# Editing a minibinder against an archaeal AsnC/Lrp domain

The surface this binder covers is made of an exposed beta strand, the helix beside it and the nearby N-terminal tail. It belongs to our target, an archaeal protein containing the ligand binding domain of the AsnC/Lrp transcription regulators.

Target sequence: MAVGEGRVVAFVLCVTEIGKEYEVVEKIKDIARQVGVEVEAYVVYGEYDVAVKIVADNLKKIDKAVTMIRSIPSIMRTVTLIAAE

Starting binder, 94 residues: QVILAIDFPNDTEALGSVIDNGVTLFTYIAELLPEKDGKKRVKVTIFEGKRELGFIIVDDPDKAYKEVSKIIKDERDLAYLATAVRFAASNLLN

Here is the predicted structure of the unmutated complex.
């Protein structure tokens, strides 16, 4: 049984260094272009500072995008929600 | 709807849940172990509610399915949980 074949939607919630929120949004958009995924990214209020929606044509692209996002130095913590079905 | 939720509180840990229509089926804790001989390994402890079902050790995300299958026998549960564990392990090993 192959989970994640075909179109996959994921959400990434990020806690960032204070004052780096918009920089993080721009870096996430750059990552999306590099990986080849659709992205919406917003600075938000609340427990998290940046909210991201990623749409990809397979789970491997989600994995790559999330790995690259988590490597952004000003991101301190992330939560990823993958819609698996 | 099945959702795989993975919390990365830092570079060495992941806390995950497999959620089916709002009901949490499984949770797991993935931990990057201290390196040995330059090799990274991830320990994943799997829970059903408060009951610890067991743990696995992976050094390659592609082994997640095989390792999780030692604990989870239901084919559907295995598919979702192994996918989630693979994702968490891949992120911690890189």
């Amino acid at each position: 049984m192959a989970v994640g074949e075909g179109r996959v939607v994921a959400f990434v919630l990020c806690v960032t260094e204070i004052g780096k929120e918009y920089e993080v949004v721009e870096k996430i958009k750059d990552i999306a272009r590099q990986v080849g995924v659709e992205v919406e990214a917003y600075v938000v209020y609340g427990e998290y500072d940046v909210a991201v929606k990623i749409v990809a044509d397979n789970l491997k692209k989600i994995d790559k995008a999330v790995t690259m996002i988590r490597s952004i130095p000003s991101i301190m913590r992330t939560v990823t929600l993958i819609a698996a079905e | 709807q099945v959702i795989l939720a993975i919390d990365f509180p830092n570079d060495t840990e992941a806390l995950g849940s497999v959620i089916d229509n709002g009901v949490t089926l499984f949770t797991y804790i993935a931990e990057l172990l201290p390196e040995k001989d330059g090799k990274k390994r991830v320990k994943v402890t799997i829970f059903e509610g408060k009951r610890e079902l067991g743990f696995i050790i992976v050094d390659d995300p592609d082994k997640a399915y095989k390792e999780v299958s030692k604990i989870i026998k239901d084919e559907r549960d295995l598919a979702y949980l192994a996918t989630a564990v693979r994702f968490a392990a891949s992120n911690l090993l890189n």

The binder's first strand pairs with the target strand between T78 and E85. Its second helix runs from the target's tail to the target helix that carries D63, T67 and R70. All structures and binding effects here are computed predictions rather than experimental measurements.

Each step edits the template, meaning the best design so far. Edits always refer to the binder, and target residues are marked as such.

## The paired strands and the helix alongside

Problem 1: Could I6->Y/F8->L/D11->S/F87->L cost the binder some of its grip?

Solution: Yes, the predicted grip loosens greatly, and the template stays. In the second helix, F87 lies against target I62, D63, V66, T80 and I82, whereas leucine reaches only target L59. Strand position 8 loses its backbone hydrogen bond to target T78, and R86 and S90 let go of target D63. Losing the ring at 87 is a plausible cause, but the edits are not separated.

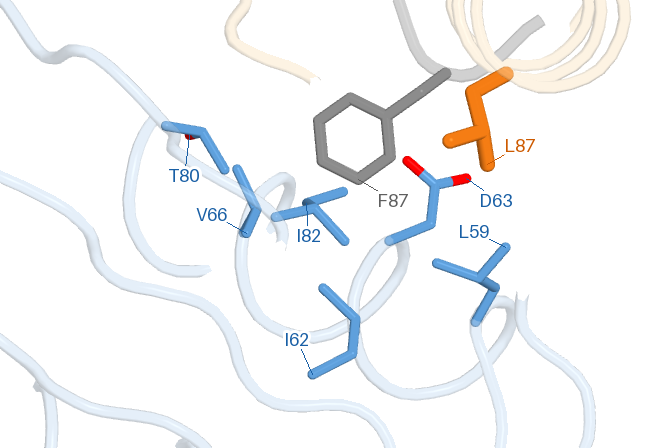
F87->L among target L59, I62, D63, V66, T80 and I82, with the old side chain gray, the new one orange and the target's residues blue. Dashes in these pictures mark polar contacts in a single prediction; the text goes by what most predictions agree on, which may be fewer bonds.

Problem 2: A79->E: keep or toss, binding-wise?

Solution: Either. Predicted binding is about the same, so the template retains alanine. This helix position trades contact with target M1 for contact with target A2 and V3, including a hydrogen bond to the V3 backbone.

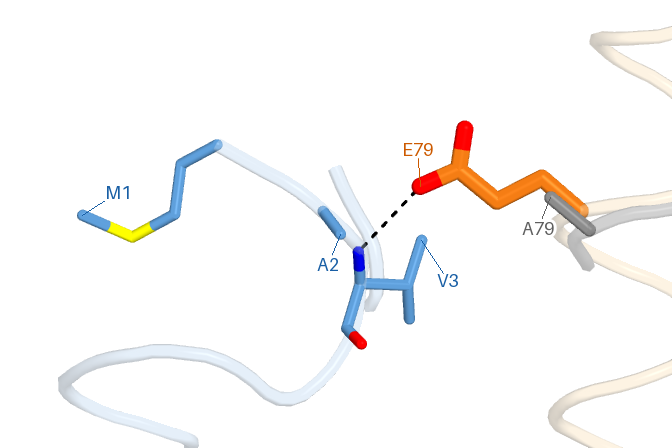
A79->E beside target M1, A2 and V3.

Problem 3: Does Q1->S render the binder less effective?

Solution: No, it is predicted to be about equally effective, and the template stays. Both versions of the binder's first residue only graze the end of the target strand, so there is probably little to lose.

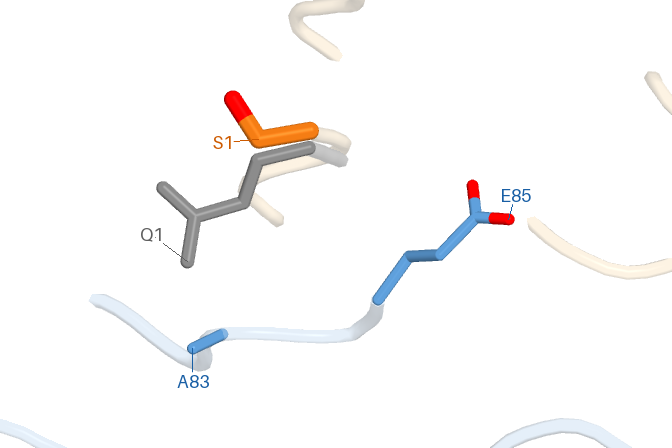
Q1->S near target A83 and E85.

Problem 4: Does I3->W/L4->Y/F8->Y/R86->E leave the target bound more firmly than the template does?

Solution: No, less firmly in the prediction, so the set is dropped. On the strand, W3 gains contact with target F11, L81, I82 and A83, and Y4 with target I82. In the helix, however, E86 gives up the salt bridge to target D63. Extra contact evidently does not guarantee a gain, though no single edit can be blamed.

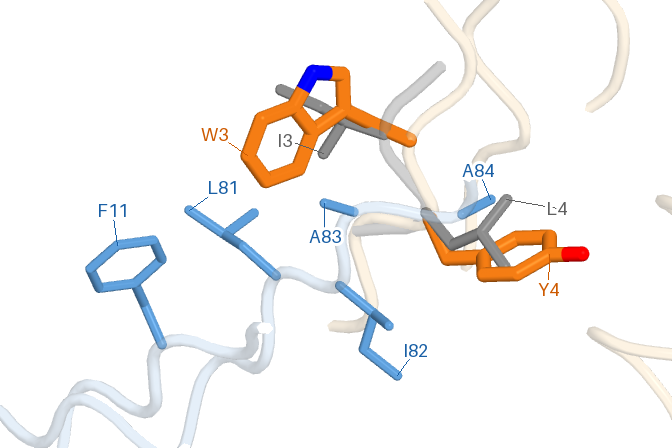
L4->Y and I3->W against target F11 and L81 to A84.

Problem 5: Assess whether F87->D damages binding.

Solution: It does; predicted binding suffers badly, and F87 stays. The aspartate variant cannot be placed reliably, so its contacts are unknown. The likely trouble is that a short, charged side chain cannot replace a ring covering the nonpolar target residues I62, V66 and I82, particularly beside the negative charge of target D63.

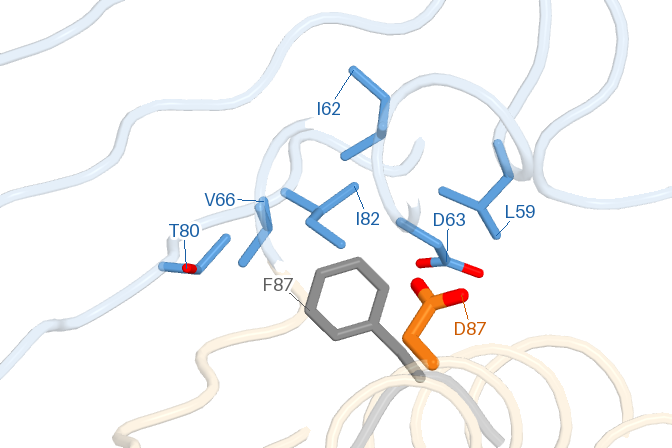
F87->D with target I62, D63, V66 and I82.

## Around target R70 and the target's chain ends

Problem 6: Does D11->K make this a better or a worse binder?

Solution: A better binder, as modelled, and it becomes the template. Loop residue D11 hardly meets target R70, while lysine donates a hydrogen bond to that residue's backbone. A positive side chain can suit a spot beside an arginine when its partner is the backbone carbonyl, and lysine's reach probably helps.

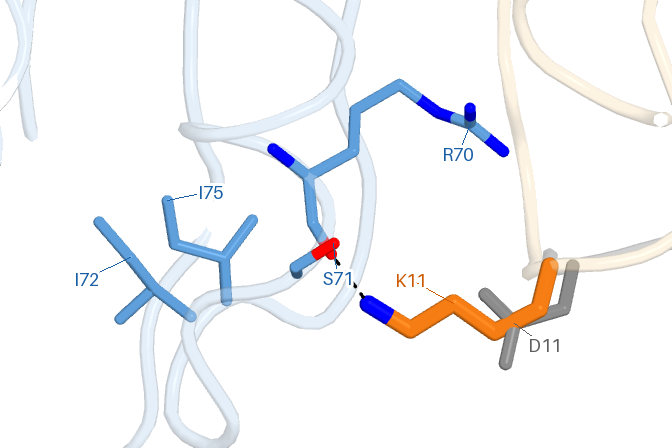
D11->K near target R70, S71, I72 and I75.

Problem 7: Could Y80->N weaken the binder's hold?

Solution: Yes, the computed hold weakens sharply, and Y80 stays. From the second helix, tyrosine rests on target V3 and A84, bridging the tail and the strand. Asparagine only brushes target V3 and E85, and seems too small and polar to fill that space.

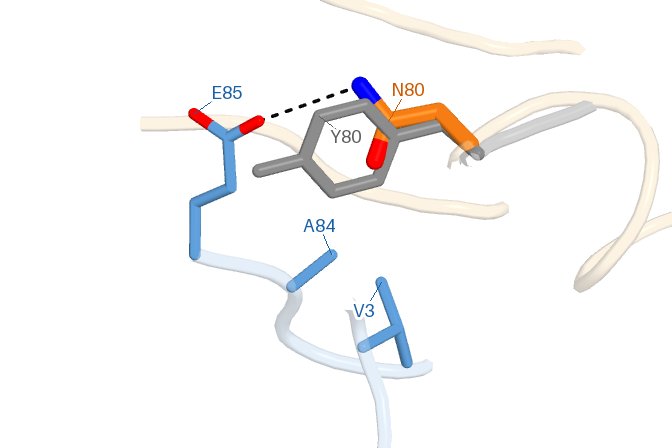
Y80->N beside target V3, A84 and E85.

Problem 8: Q1->M/I6->M/F8->E/L92->T: keep or toss?

Solution: Toss; predicted binding is far worse. Positions 1 and 92 are peripheral, and M6 preserves the backbone bond to target T80. E8 even adds a salt bridge to target R70 and a hydrogen bond to target T78. These may be poor compensation for an aromatic ring lying against arginine, but the accompanying edits leave that uncertain.

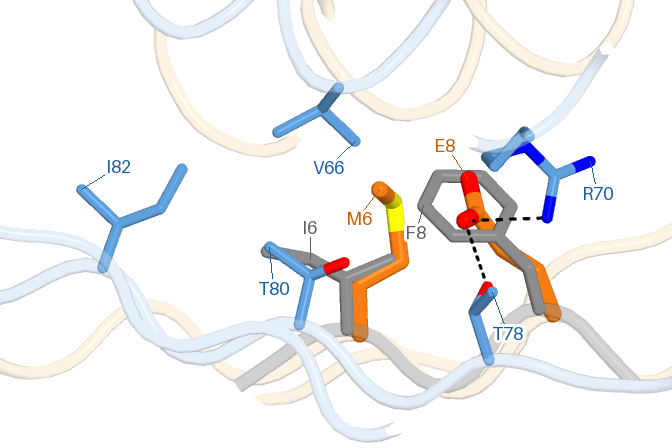
F8->E and I6->M with target V66, R70, T78, T80 and I82.

Problem 9: Does N91->Q make the binder less effective?

Solution: No, it is predicted to be more effective, and Q91 enters the template. This helix position keeps its hydrogen bonds to target T67 and R70, and now reaches target V66 and the backbone of target D63. The extra methylene may let the same amide sit more comfortably. Elsewhere, binder D62 gains a salt bridge to target K60, while S90 loses its bond to target D63.

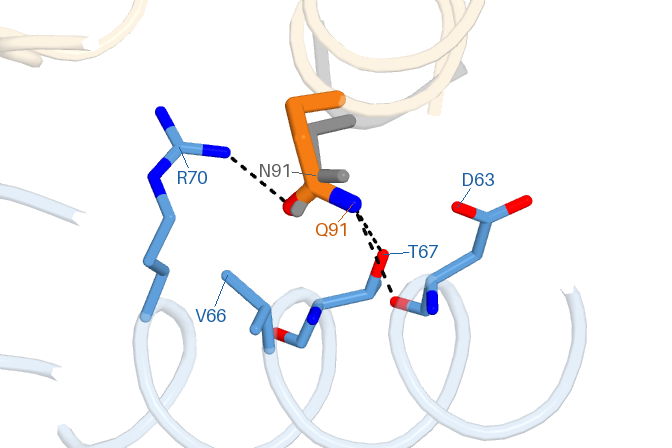
N91->Q against target D63, V66, T67 and R70.

Problem 10: On this template, does A79->E leave the target bound more firmly?

Solution: No, about as firmly in the model, so alanine remains. Glutamate turns a glancing touch on target V3 into packing and a hydrogen bond to its backbone. A bond to a potentially mobile tail may be worth little.

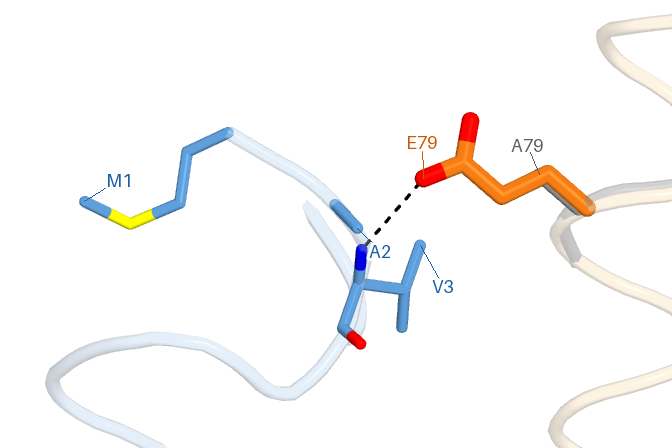
A79->E next to target M1, A2 and V3.

Problem 11: Assess whether V2->F harms binding.

Solution: It does; modelled binding suffers, and valine stays. V2 lies against target A84 and E85 and pairs with both backbones. Phenylalanine keeps only the backbone bond to target A84, and binder salt bridges to target K60 and E85 also disappear. Compact, beta-branched valine probably holds this end of the strand in place better.

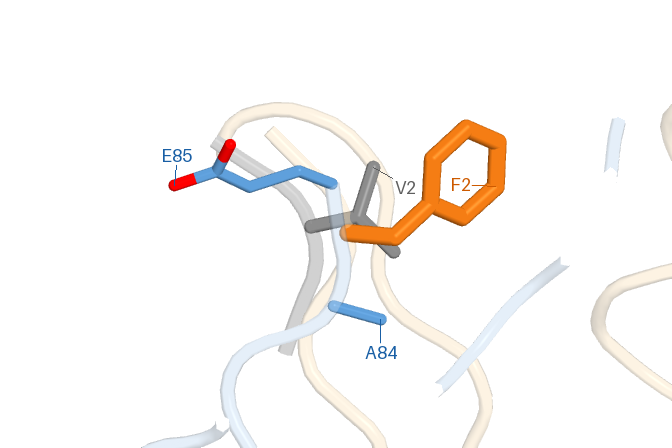
V2->F beside target A84 and E85.

Problem 12: Does K50->N/A79->E/A84->S/R86->Q give a better or a worse binder?

Solution: A better one by prediction, and all four edits join the template. Binder positions 50 and 84 have no lasting target contact before or after, while E79 engages target A2 and V3. Q86 gives up the salt bridge to target D63 but also removes a positive charge near target K60. Meanwhile, F87 gains contact with target L59 and I62, and S90 bonds to target D63 again.

Relief of charge repulsion may contribute, but no edit can claim the credit. A79->E alone makes little difference in steps 2 and 10.

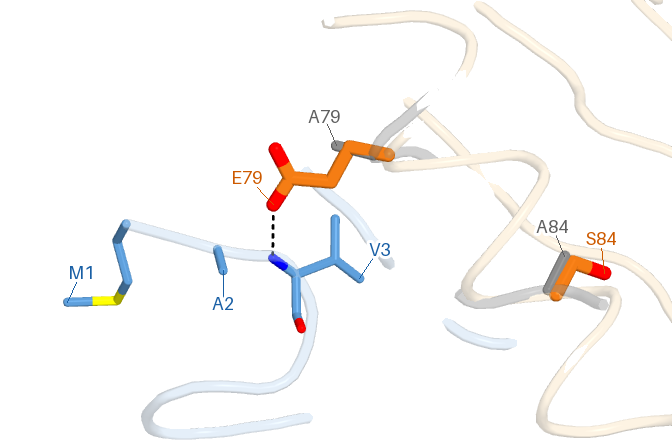
A79->E and A84->S with target M1, A2 and V3.

## Along the binder's first strand

Problem 13: Could Q1->S cost this template some grip?

Solution: No, the predicted grip stays much as before, and Q1 remains. Its faint contact with target E85 vanishes with serine, again suggesting that this terminal side chain contributes little.

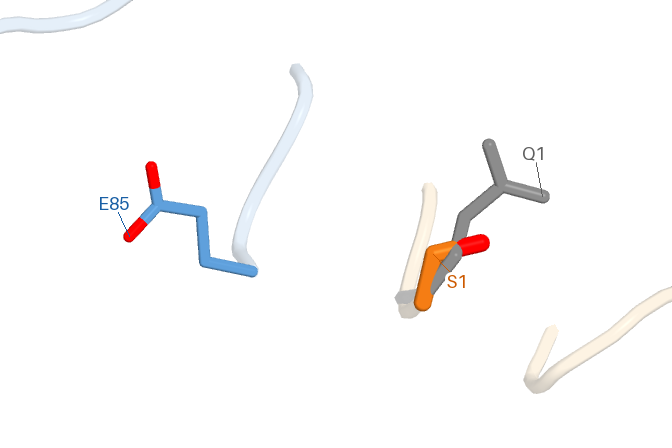
Q1->S near target E85.

Problem 14: D7->P: keep or toss?

Solution: Either, since computed binding hardly changes; the template retains D7. Proline loses the salt bridge to target R77 but still leans on target V79, and L4 gains contact with target I82. The salt bridge appears dispensable, and this position accepts a residue that often disrupts strands.

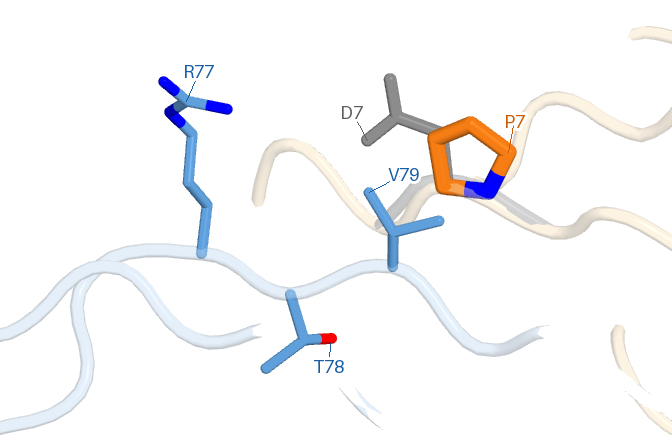
D7->P opposite target R77, T78 and V79.

Problem 15: Does L4->F render the binder less effective?

Solution: No, it is expected to bind about equally well, and leucine stays. Both residues touch target A84 and pair with the backbone of target I82. The ring adds packing against target V3 and I82, perhaps offset as I3 loses target A83 and E79 loses target A2.

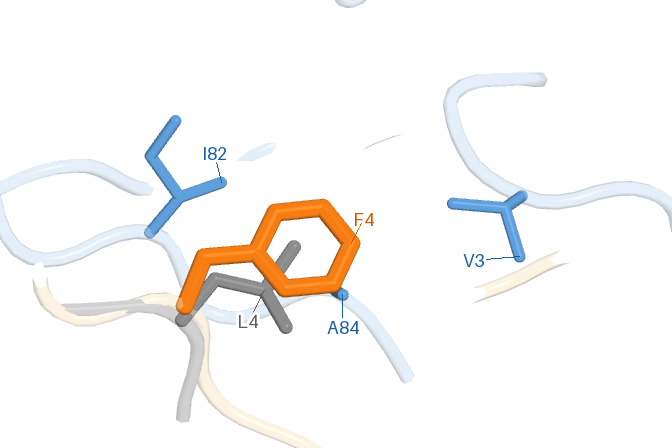
L4->F among target V3, I82 and A84.

## The target helix and the binder's supporting frame

Problem 16: Is the target held more firmly after Q1->A/K11->R/S90->T/L92->F?

Solution: No, far less firmly in the prediction, and the set is dropped. R11 bonds to the backbones of target I72 and I75 as well as R70, while positions 1 and 92 stay marginal. In the helix, T90 touches target D63 without serine's hydrogen bond, and Q91 loses contact with target V66. Threonine's extra methyl may crowd this junction, though it is not tested alone.

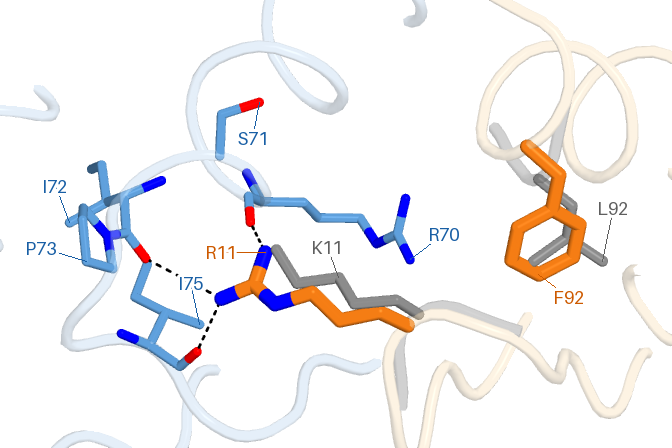
K11->R and L92->F near target R70, S71, I72, P73 and I75.

Problem 17: Assess whether A64->V damages binding.

Solution: It doesn't; predicted binding is stable, and the template is unchanged. Position 64 lies in the binder's first helix, where neither side chain makes sustained contact with the target.

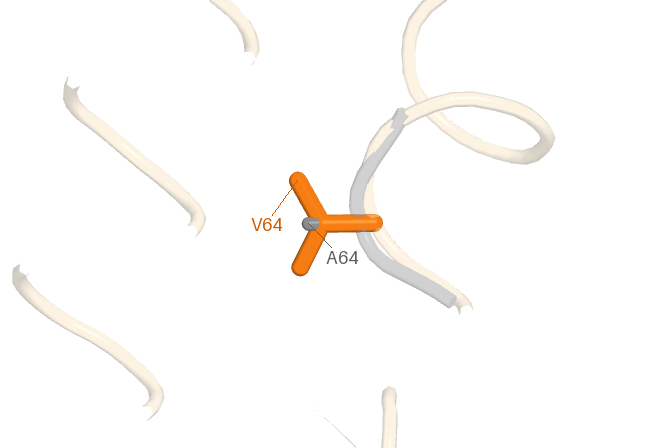
A64->V, with no target residue close enough to be drawn.

Problem 18: Does F8->V turn this into a better or a worse binder?

Solution: A worse binder, as modelled, so F8 stays. Valine preserves the backbone bond to target T78 and still touches target R70, but K11 loses its bond to the R70 backbone and F87 loses target L59. This single edit suggests that the broad ring covers arginine better and helps position the following loop.

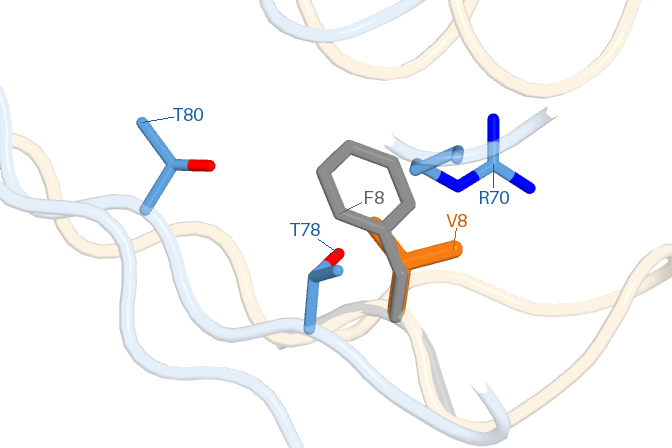
F8->V beside target R70, T78 and T80.

Problem 19: Could D7->Q/P9->F/K11->E/Q91->K loosen the binder's grip?

Solution: Yes, the predicted grip loosens greatly, and the template stands. Q7 loses the salt bridge to target R77, position 9 stays peripheral, and E11 cannot donate lysine's hydrogen bond to target R70. K91 forms a salt bridge with target D63 but loses its hold on R70, while F87 and S90 also shed contacts. Weaker anchoring around target R70 is a reasonable inference, without singling out an edit.

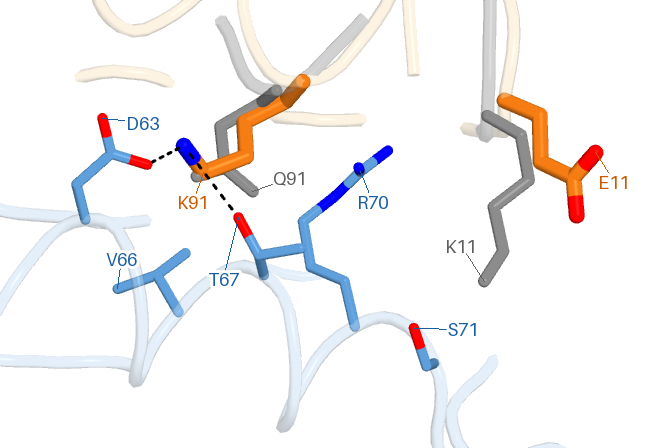
Q91->K and K11->E with target D63, V66, T67, R70 and S71.

## The whole interface

The best design is the template from step 12, predicted to bind far better than the start. It carries D11->K/K50->N/A79->E/A84->S/R86->Q/N91->Q.

Final sequence: QVILAIDFPNKTEALGSVIDNGVTLFTYIAELLPEKDGKKRVKVTIFEGNRELGFIIVDDPDKAYKEVSKIIKDERDLEYLATSVQFAASQLLN

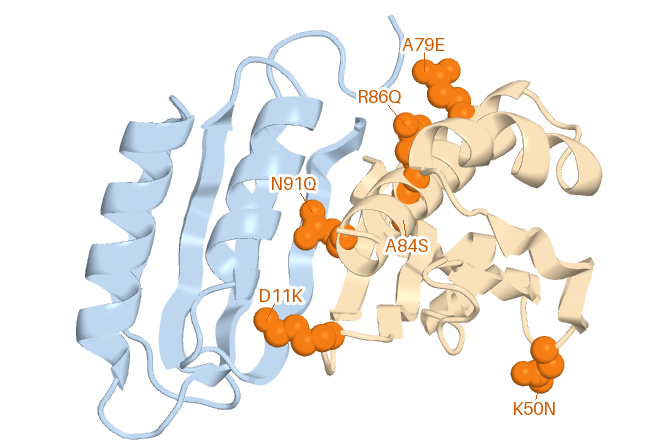
The final complex, with the target pale blue, the binder pale orange and side chains that differ from the start as orange spheres.

The predictions favor a binder strand whose positions 2, 4, 6 and 8 pair with the target's backbone, with compact valine at 2 and either leucine or phenylalanine at 4. They also favor aromatic anchors: F8 against target R70, Y80 between target V3 and A84, and F87 across the largely nonpolar patch around target I62, V66 and I82.

Along the target helix, they favor well-placed hydrogen bonds, with lysine at 11 reaching the target R70 backbone and glutamine at 91 engaging target D63, T67 and R70. Serine at 90 and neutral glutamine at 86 also fit, although that evidence comes from grouped edits. Binder positions 1, 7, 64 and 79 tolerate the single edits tried.

The changes to avoid, by these predictions, are shrinking the aromatic anchors, putting an acid at 87 and placing a bulky ring at 2. A new salt bridge or extra packing is a poor bet when it comes at the expense of those anchors or the hydrogen bonds around them.